Q: The target is an ABM domain-containing protein from Campylobacterota.

Target sequence: MVYCIAEFKAKKGKEDELFNILKALETSTHEENGCIQYKVMRKIESPFAEGEHYGIVFNEIWESKEIFETHCQMPYIVQFFQQQCLDKSGLVEKWNVNLFE

Starting antibody Fv, with heavy (HC) and light (LC) chains each numbered sequentially: VH: QVQLQQSGPGLVKPSQTLSLTCGISGDSITNTRAVWNWLRQSPSRGLEWLGRTYYLSRWRNDYAVSMKSRITINPDTSRNQFSLQLNSVTPEDTAVYYCARGQTFPGIVWFVRMDVWGRGTLVTVSS VL: QSVLTQPPSASGTPGQRVTISCSGSSSNIGDLMVNWYQQVPGKPPKLLIYYNDRRPSGVSDRFSGSKSGTSASLAISGLQSEDEADYYCEADDFTLESLVFGGGTKLTVL

The two are predicted to dock like this:
Amino acid sequence: MVYCIAEFKAKKGKEDELFNILKALETSTHEENGCIQYKVMRKIESPFAEGEHYGIVFNEIWESKEIFETHCQMPYIVQFFQQQCLDKSGLVEKWNVNLFE
Amino acid sequence: QVQLQQSGPGLVKPSQTLSLTCGISGDSITNTRAVWNWLRQSPSRGLEWLGRTYYLSRWRNDYAVSMKSRITINPDTSRNQFSLQLNSVTPEDTAVYYCARGQTFPGIVWFVRMDVWGRGTLVTVSS
Amino acid sequence: QSVLTQPPSASGTPGQRVTISCSGSSSNIGDLMVNWYQQVPGKPPKLLIYYNDRRPSGVSDRFSGSKSGTSASLAISGLQSEDEADYYCEADDFTLESLVFGGGTKLTVL
Repeated sequence: MVYCIAEFKAKKGKEDELFNILKALETSTHEENGCIQYKVMRKIESPFAEGEHYGIVFNEIWESKEIFETHCQMPYIVQFFQQQCLDKSGLVEKWNVNLFE
Repeated sequence: QVQLQQSGPGLVKPSQTLSLTCGISGDSITNTRAVWNWLRQSPSRGLEWLGRTYYLSRWRNDYAVSMKSRITINPDTSRNQFSLQLNSVTPEDTAVYYCARGQTFPGIVWFVRMDVWGRGTLVTVSS
Repeated sequence: QSVLTQPPSASGTPGQRVTISCSGSSSNIGDLMVNWYQQVPGKPPKLLIYYNDRRPSGVSDRFSGSKSGTSASLAISGLQSEDEADYYCEADDFTLESLVFGGGTKLTVL
């Protein structure tokens, strides 16, 4: 099993819109073979938190690293990254994707 | 200073197999941010993408739909090279064949920009 | 035969600005990014513009790219004789599951 934390920081004033776009990815992703969990979440206030946070996180569980890598090739995932992360008109300011075991 | 060195015969008879290789220097064929492409160019068809091979936890291939029944692209990690085999060729397969490195967006293969190209190999299919 | 449509030719005089268009569809340029390649006769294509409007290291800032809707454009300012070449646009196409190219535009510098 592999665990993925994918962090997204929205451009100023765009967090709600970005969250809804990310939320919309859950349905198709849940139907993928080997997807155990795929949930977008918002940061809430925490007295234990320090440092910068991006504000939005996907909390993901996949049966294997290979299955996670196959997910990254899905058209709707590629389209999201192109439109929101790489296009200058996109809603994402920065992102980071980490895997854990 | 990544460079690609192509080799293979320039004349192939109809119904035979076209076979080319592409050697890589200055990069590793297992580079997870790269995909290794074959393309061809002819006056009648222009530039055509044929397929690619890449390493992402395992070796993977994607082939153009029009080529799937005839094409094989194989990596050779010990020689740091990759090959093209195209079966059952016809005169319509006459073209300049290129290998190219595509750089990807990390973990996503669809964002391919072909930043390094081989010199090209003219392959003529004729009796 | 080309999935992406380019004019077959373009021309200009030294110092002029020229543009080359590339027309696609929602399955490629509309939702995905565009790359541009320059090909001097007898040589392989060379990456000129990627991800719509970015330049590789070593490519002159006289070259710029843009995208609007299902169309993309390559602009060359301060036209020079060495710009005489063929120019190709390229994109992913998620319906064809392939990389697709324009038919190429032959640029002549008068």

A: Every structure and binding outcome here is computed, and none is measured.

Q: Should I prioritize HC I108Y with LC D31E?

A: Yes, predicted binding rises, and this becomes the incumbent. In CDR-H3, tyrosine keeps isoleucine's contact with target C72 and also reaches E69. In CDR-L1, the longer glutamate bonds to target Q83 but leaves Q79, which LC L32 now touches. Either mutation could account for the gain.

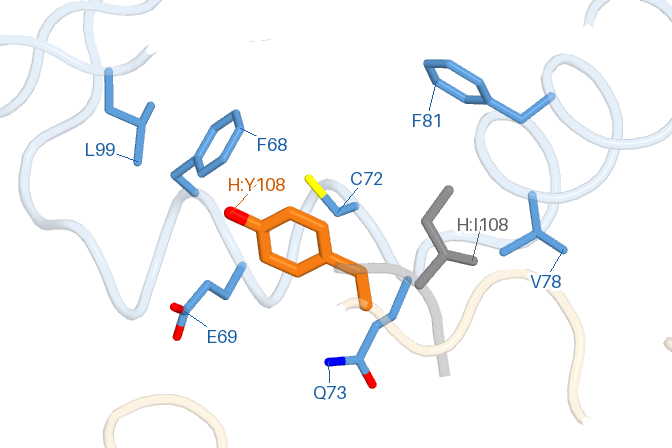
HC I108Y near target E69 and C72, with the old side chain gray, the new one orange and target residues blue. Here and below, any dashes link polar atoms that lie close in one sampled model; a bond that most other predictions lack is treated as absent in the text.

Q: If I order HC R60N with HC F111T, should I expect better or worse binding?

A: Worse; modelled binding drops. In CDR-H2, arginine forms a salt bridge with target E69 and hydrogen bonds to T70 and the E66 backbone, while the short, neutral asparagine holds none of these. In CDR-H3, threonine keeps target Q82 and adds L86. The lost bonds may explain the drop, but neither mutation is isolated.

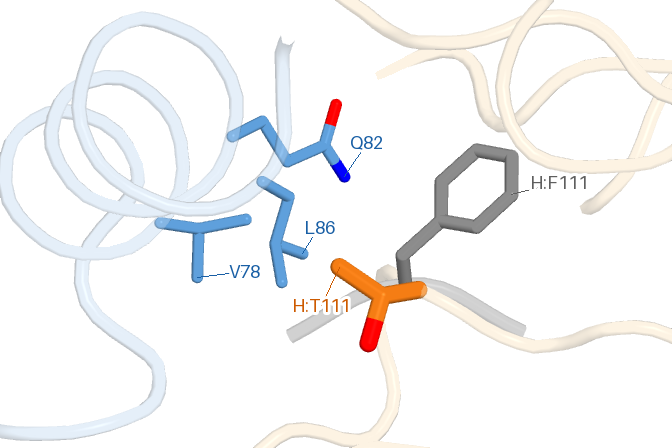
HC F111T beside target V78, Q82 and L86.

Q: Following HC L56I, how does the binder compare with the incumbent?

A: It is predicted to bind far worse. This CDR-H2 leucine only grazes target E69 and Q73. Isoleucine rests against E69, yet HC R58 loses its packing on target E66 and HC R60 loses both hydrogen bonds. The position seems sensitive to shape, perhaps because it sets how its neighbors sit.

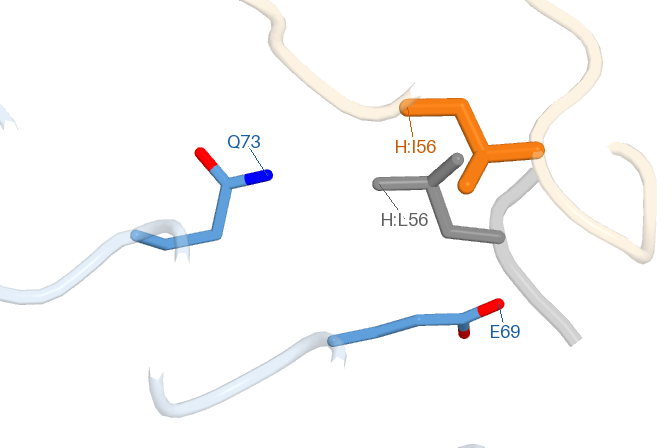
HC L56I beside target E69 and Q73.

Q: Evaluate the effect of HC S57H, Y108R and F111I on affinity.

A: Predicted affinity decreases sharply. In the incumbent, the CDR-H2 serine touches target E66 and bonds to E69, the tyrosine meets E69 and C72, and the phenylalanine meets Q82. The variant cannot be placed reliably on the target, so contacts cannot show which mutation is responsible.

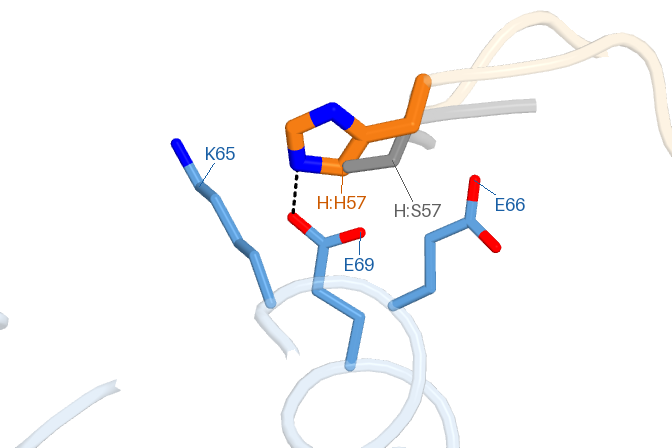
HC S57H near target K65, E66 and E69.

Q: Does HC L56Y with LC F94W deserve priority?

A: No, predicted binding falls steeply. Tyrosine lies against target K65 and E69, while tryptophan in CDR-L3 trades Q79 for P75 and V78. The binder shifts and HC R60 loses its hydrogen bonds, so the larger rings may gain contact at the expense of overall fit.

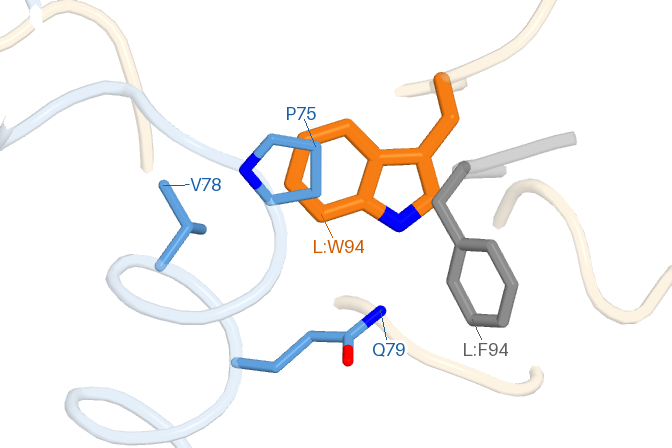
LC F94W beside target P75, V78 and Q79.

Q: I'm considering ordering HC S57T, HC F105L and LC N52F together. Better or worse?

A: Much worse, by prediction. Threonine retains the bond to target E69 but loses E66. Leucine in CDR-H3 still meets target L86 and W95, and CDR-L2 position 52 goes from brushing D87 to brushing Q82. The binder again shifts, with no single mutation clearly responsible.

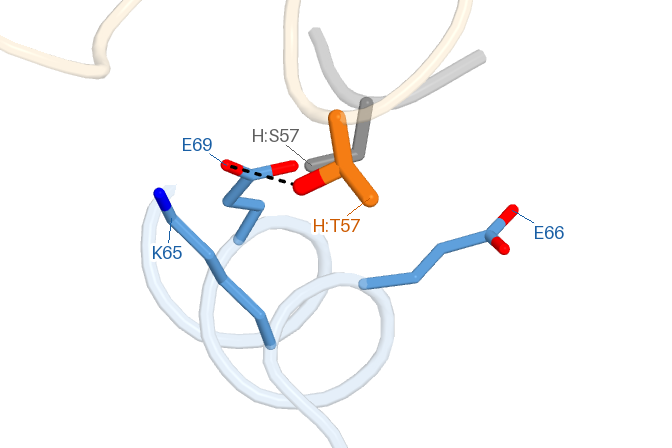
HC S57T near target K65, E66 and E69.

Q: How does the binder compare after HC Y108I, HC F111I and LC R54Y?

A: It is predicted to bind better and becomes the incumbent. The restored HC I108 gives up target E69 but covers C72, V78 and F81, while HC I111 adds V78 and L86 to Q82. In CDR-L2, tyrosine keeps arginine's bond to the target L86 backbone and also leans on L86 and K88. Broader nonpolar packing plausibly outweighs the hydrogen bonds that HC R60 loses here too.

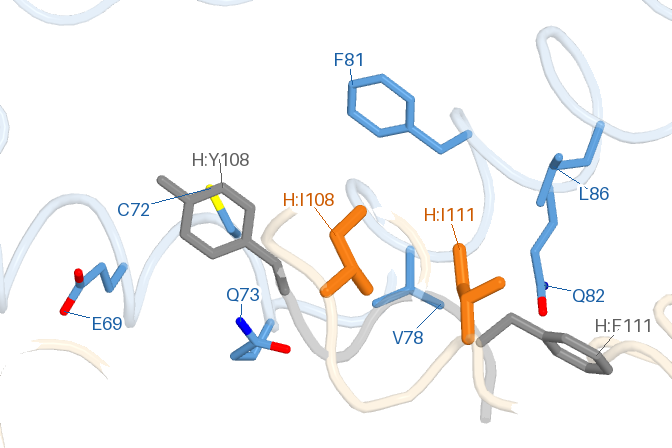
HC Y108I and F111I among target C72, V78, F81, Q82 and L86.

Q: What do HC S57R, LC M33S and LC Y54W do to affinity?

A: Computed affinity decreases greatly. Arginine replaces serine's hydrogen bond with salt bridges to target E66 and E69. However, serine in CDR-L1 loses methionine's packing on target Q82 and L86, keeping just the backbone bond to Q82, and tryptophan retains only K88. The new charge pairs may not repay the losses around L86.

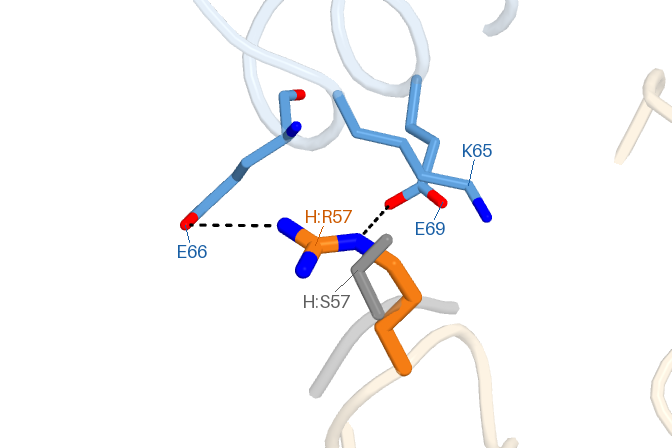
HC S57R near target K65, E66 and E69.

Q: Should I prioritize HC R58K, HC I111Y and LC D53E in this step?

A: No, modelled binding falls a long way. Lysine in CDR-H2 preserves the salt bridge to target E66. Tyrosine loses isoleucine's hold on target V78, Q82 and L86, and glutamate in CDR-L2 touches K88 without aspartate's salt bridge. Either loss could matter, and keeping a charge need not keep its pairing.

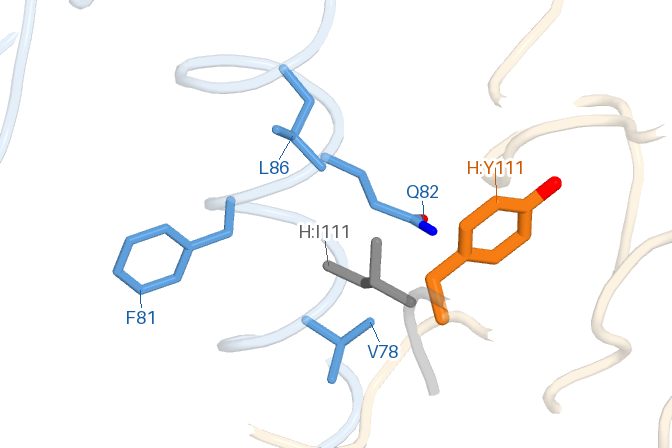
HC I111Y near target V78, F81, Q82 and L86.

Q: Would an order of HC V35T with LC E97K bind better or worse?

A: Better; predicted binding improves, making this the incumbent. Neither position, in CDR-H1 and CDR-L3 respectively, touches the target steadily before or after. HC R60 regains target T70 while HC I108 loses V78, so the contacts do not really explain the gain.

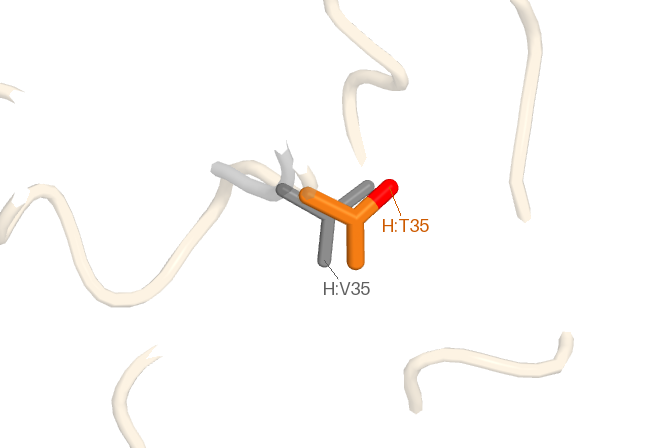
HC V35T, with no target residue close enough to be drawn.

Q: Following LC Y51H, how does binding compare?

A: It is predicted to be worse than the incumbent's. This CDR-L2 tyrosine rests on target L86, which histidine scarcely reaches. A smaller, more polar ring is probably a poorer cover for leucine.

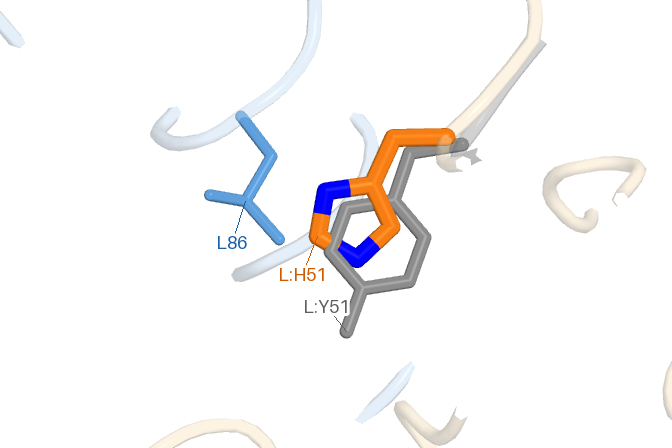
LC Y51H beside target L86.

Q: Evaluate HC V109P with LC E31D and LC Y54K.

A: Predicted affinity decreases sharply. Proline, which has no backbone NH, touches target Q73 without valine's backbone bond, and HC G107 loses its bond to Q73 too. Aspartate contacts target Q79 without glutamate's hydrogen bond. Lysine keeps the bond to the target L86 backbone but loses the ring's packing on L86 and K88. Any of these losses could contribute.

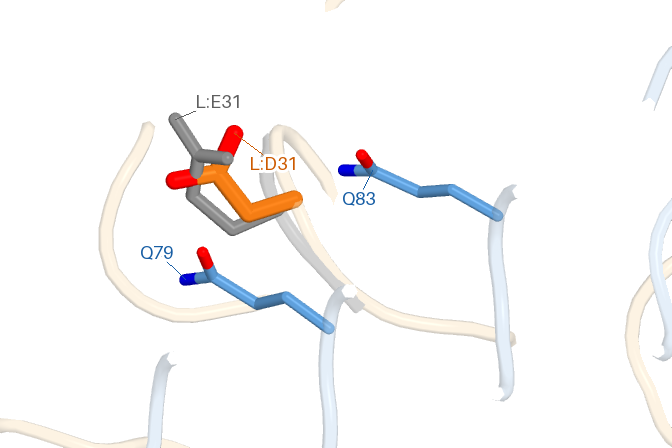
LC E31D near target Q79 and Q83.

Q: Is HC R60M with HC I108V worth prioritizing?

A: No, computed binding falls. Uncharged methionine loses arginine's links to target E69 and T70. The shorter valine meets target V78 instead of C72 and F81, suggesting a poorer fill, though the two effects cannot be separated.

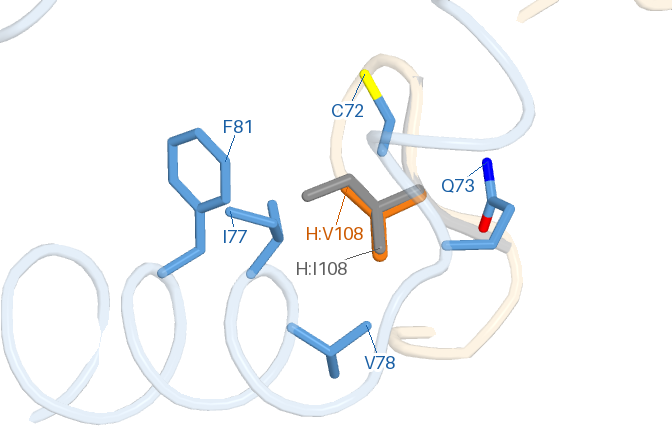
HC I108V among target C72, V78 and F81.

Q: What if I order HC T104S, HC I111L and LC M33F?

A: Predicted binding drops heavily. CDR-H3 position 104 has no lasting target contact either way, and phenylalanine reproduces methionine's contacts with target Q82, L86 and D87. Leucine keeps target V78 and Q82 but loses L86. That small change does not clearly explain so large a drop.

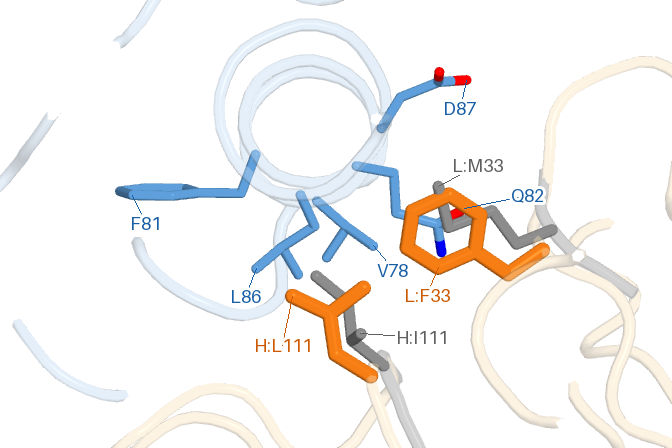
LC M33F and HC I111L around target V78, Q82, L86 and D87.

Q: After HC P106L, where does the binder stand?

A: It is predicted to bind better and takes over as the incumbent. The CDR-H3 proline makes no steady contact, whereas leucine settles against target F81. Covering that aromatic ring is a likely benefit, although removing proline may also relax the loop. Elsewhere, HC L56 and S57 gain packing on target E69 and E66, while HC R60 loses T70.

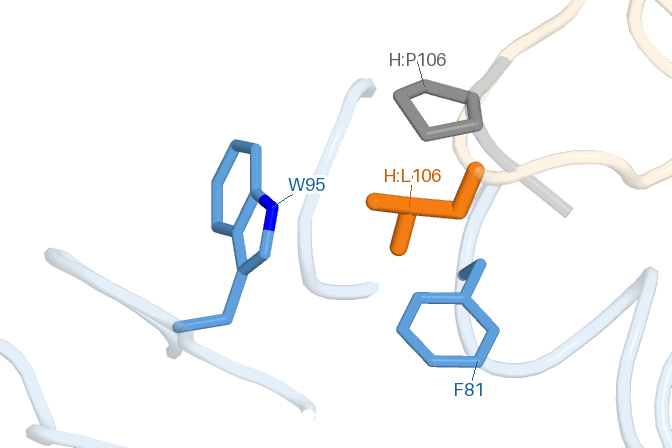
HC P106L near target F81 and W95.

Q: Evaluate the effect of HC R60Y on affinity.

A: There is no discernible predicted effect, so the incumbent stays. The salt bridge to target E69 disappears, and tyrosine only skims E66. That bridge appears dispensable here, which cautions against blaming the earlier drops on losing arginine alone.

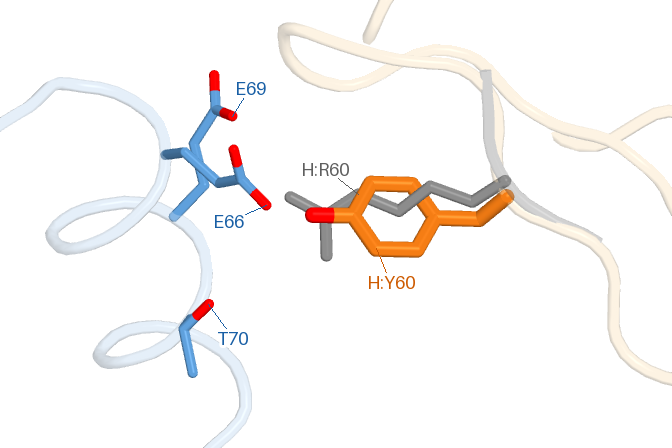
HC R60Y near target E66, E69 and T70.

Q: Should I prioritize LC E31D by itself?

A: No particular reason; predicted binding is essentially unchanged, and the incumbent remains. The shorter aspartate loses the side-chain bond to target Q79 but keeps the backbone bonds to Q79 and Q82, which may be what this position mainly supplies.

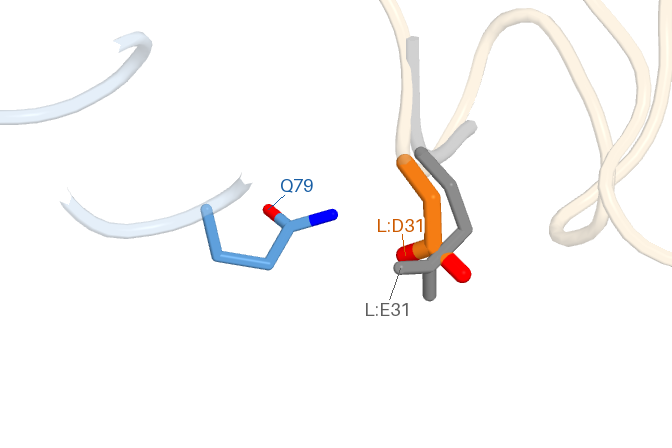
LC E31D beside target Q79.

Q: Which design is best overall?

A: The one carrying HC V35T, P106L and F111I with LC D31E, R54Y and E97K. It is predicted to bind far better than the start, with a confidently modelled interface.

Final sequence: VH: QVQLQQSGPGLVKPSQTLSLTCGISGDSITNTRATWNWLRQSPSRGLEWLGRTYYLSRWRNDYAVSMKSRITINPDTSRNQFSLQLNSVTPEDTAVYYCARGQTFLGIVWIVRMDVWGRGTLVTVSS VL: QSVLTQPPSASGTPGQRVTISCSGSSSNIGELMVNWYQQVPGKPPKLLIYYNDYRPSGVSDRFSGSKSGTSASLAISGLQSEDEADYYCEADDFTLKSLVFGGGTKLTVL

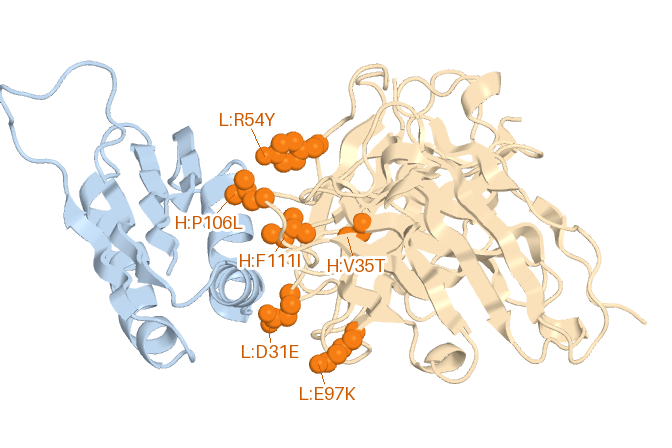
The final complex, target pale blue and binder pale orange, with side chains that differ from the start as orange spheres.

Q: What does this target want from a binder?

A: The predictions favor nonpolar cover for target C72, V78, F81, L86 and W95. CDR-H3 supplies it through HC F105, L106, I108, W110 and I111, while the backbone of HC G107 and V109 bonds to target Q73. LC M33 and the rings of LC Y51 and Y54 complete the packing around target L86, and LC D53 pairs with K88.

At target E66 and E69, they favor keeping leucine at HC 56, a small hydrogen-bonding serine at HC 57 and a positive charge at HC 58. In the final design, HC 60 tolerates tyrosine and LC 31 takes either acidic residue.

The clearest mutations to avoid are HC L56I and LC Y51H, each predicted to weaken binding alone. Larger residues at HC 57, proline at HC 109 and replacements for HC I111 or LC M33 also look unfavorable, though that evidence comes only from combined mutations.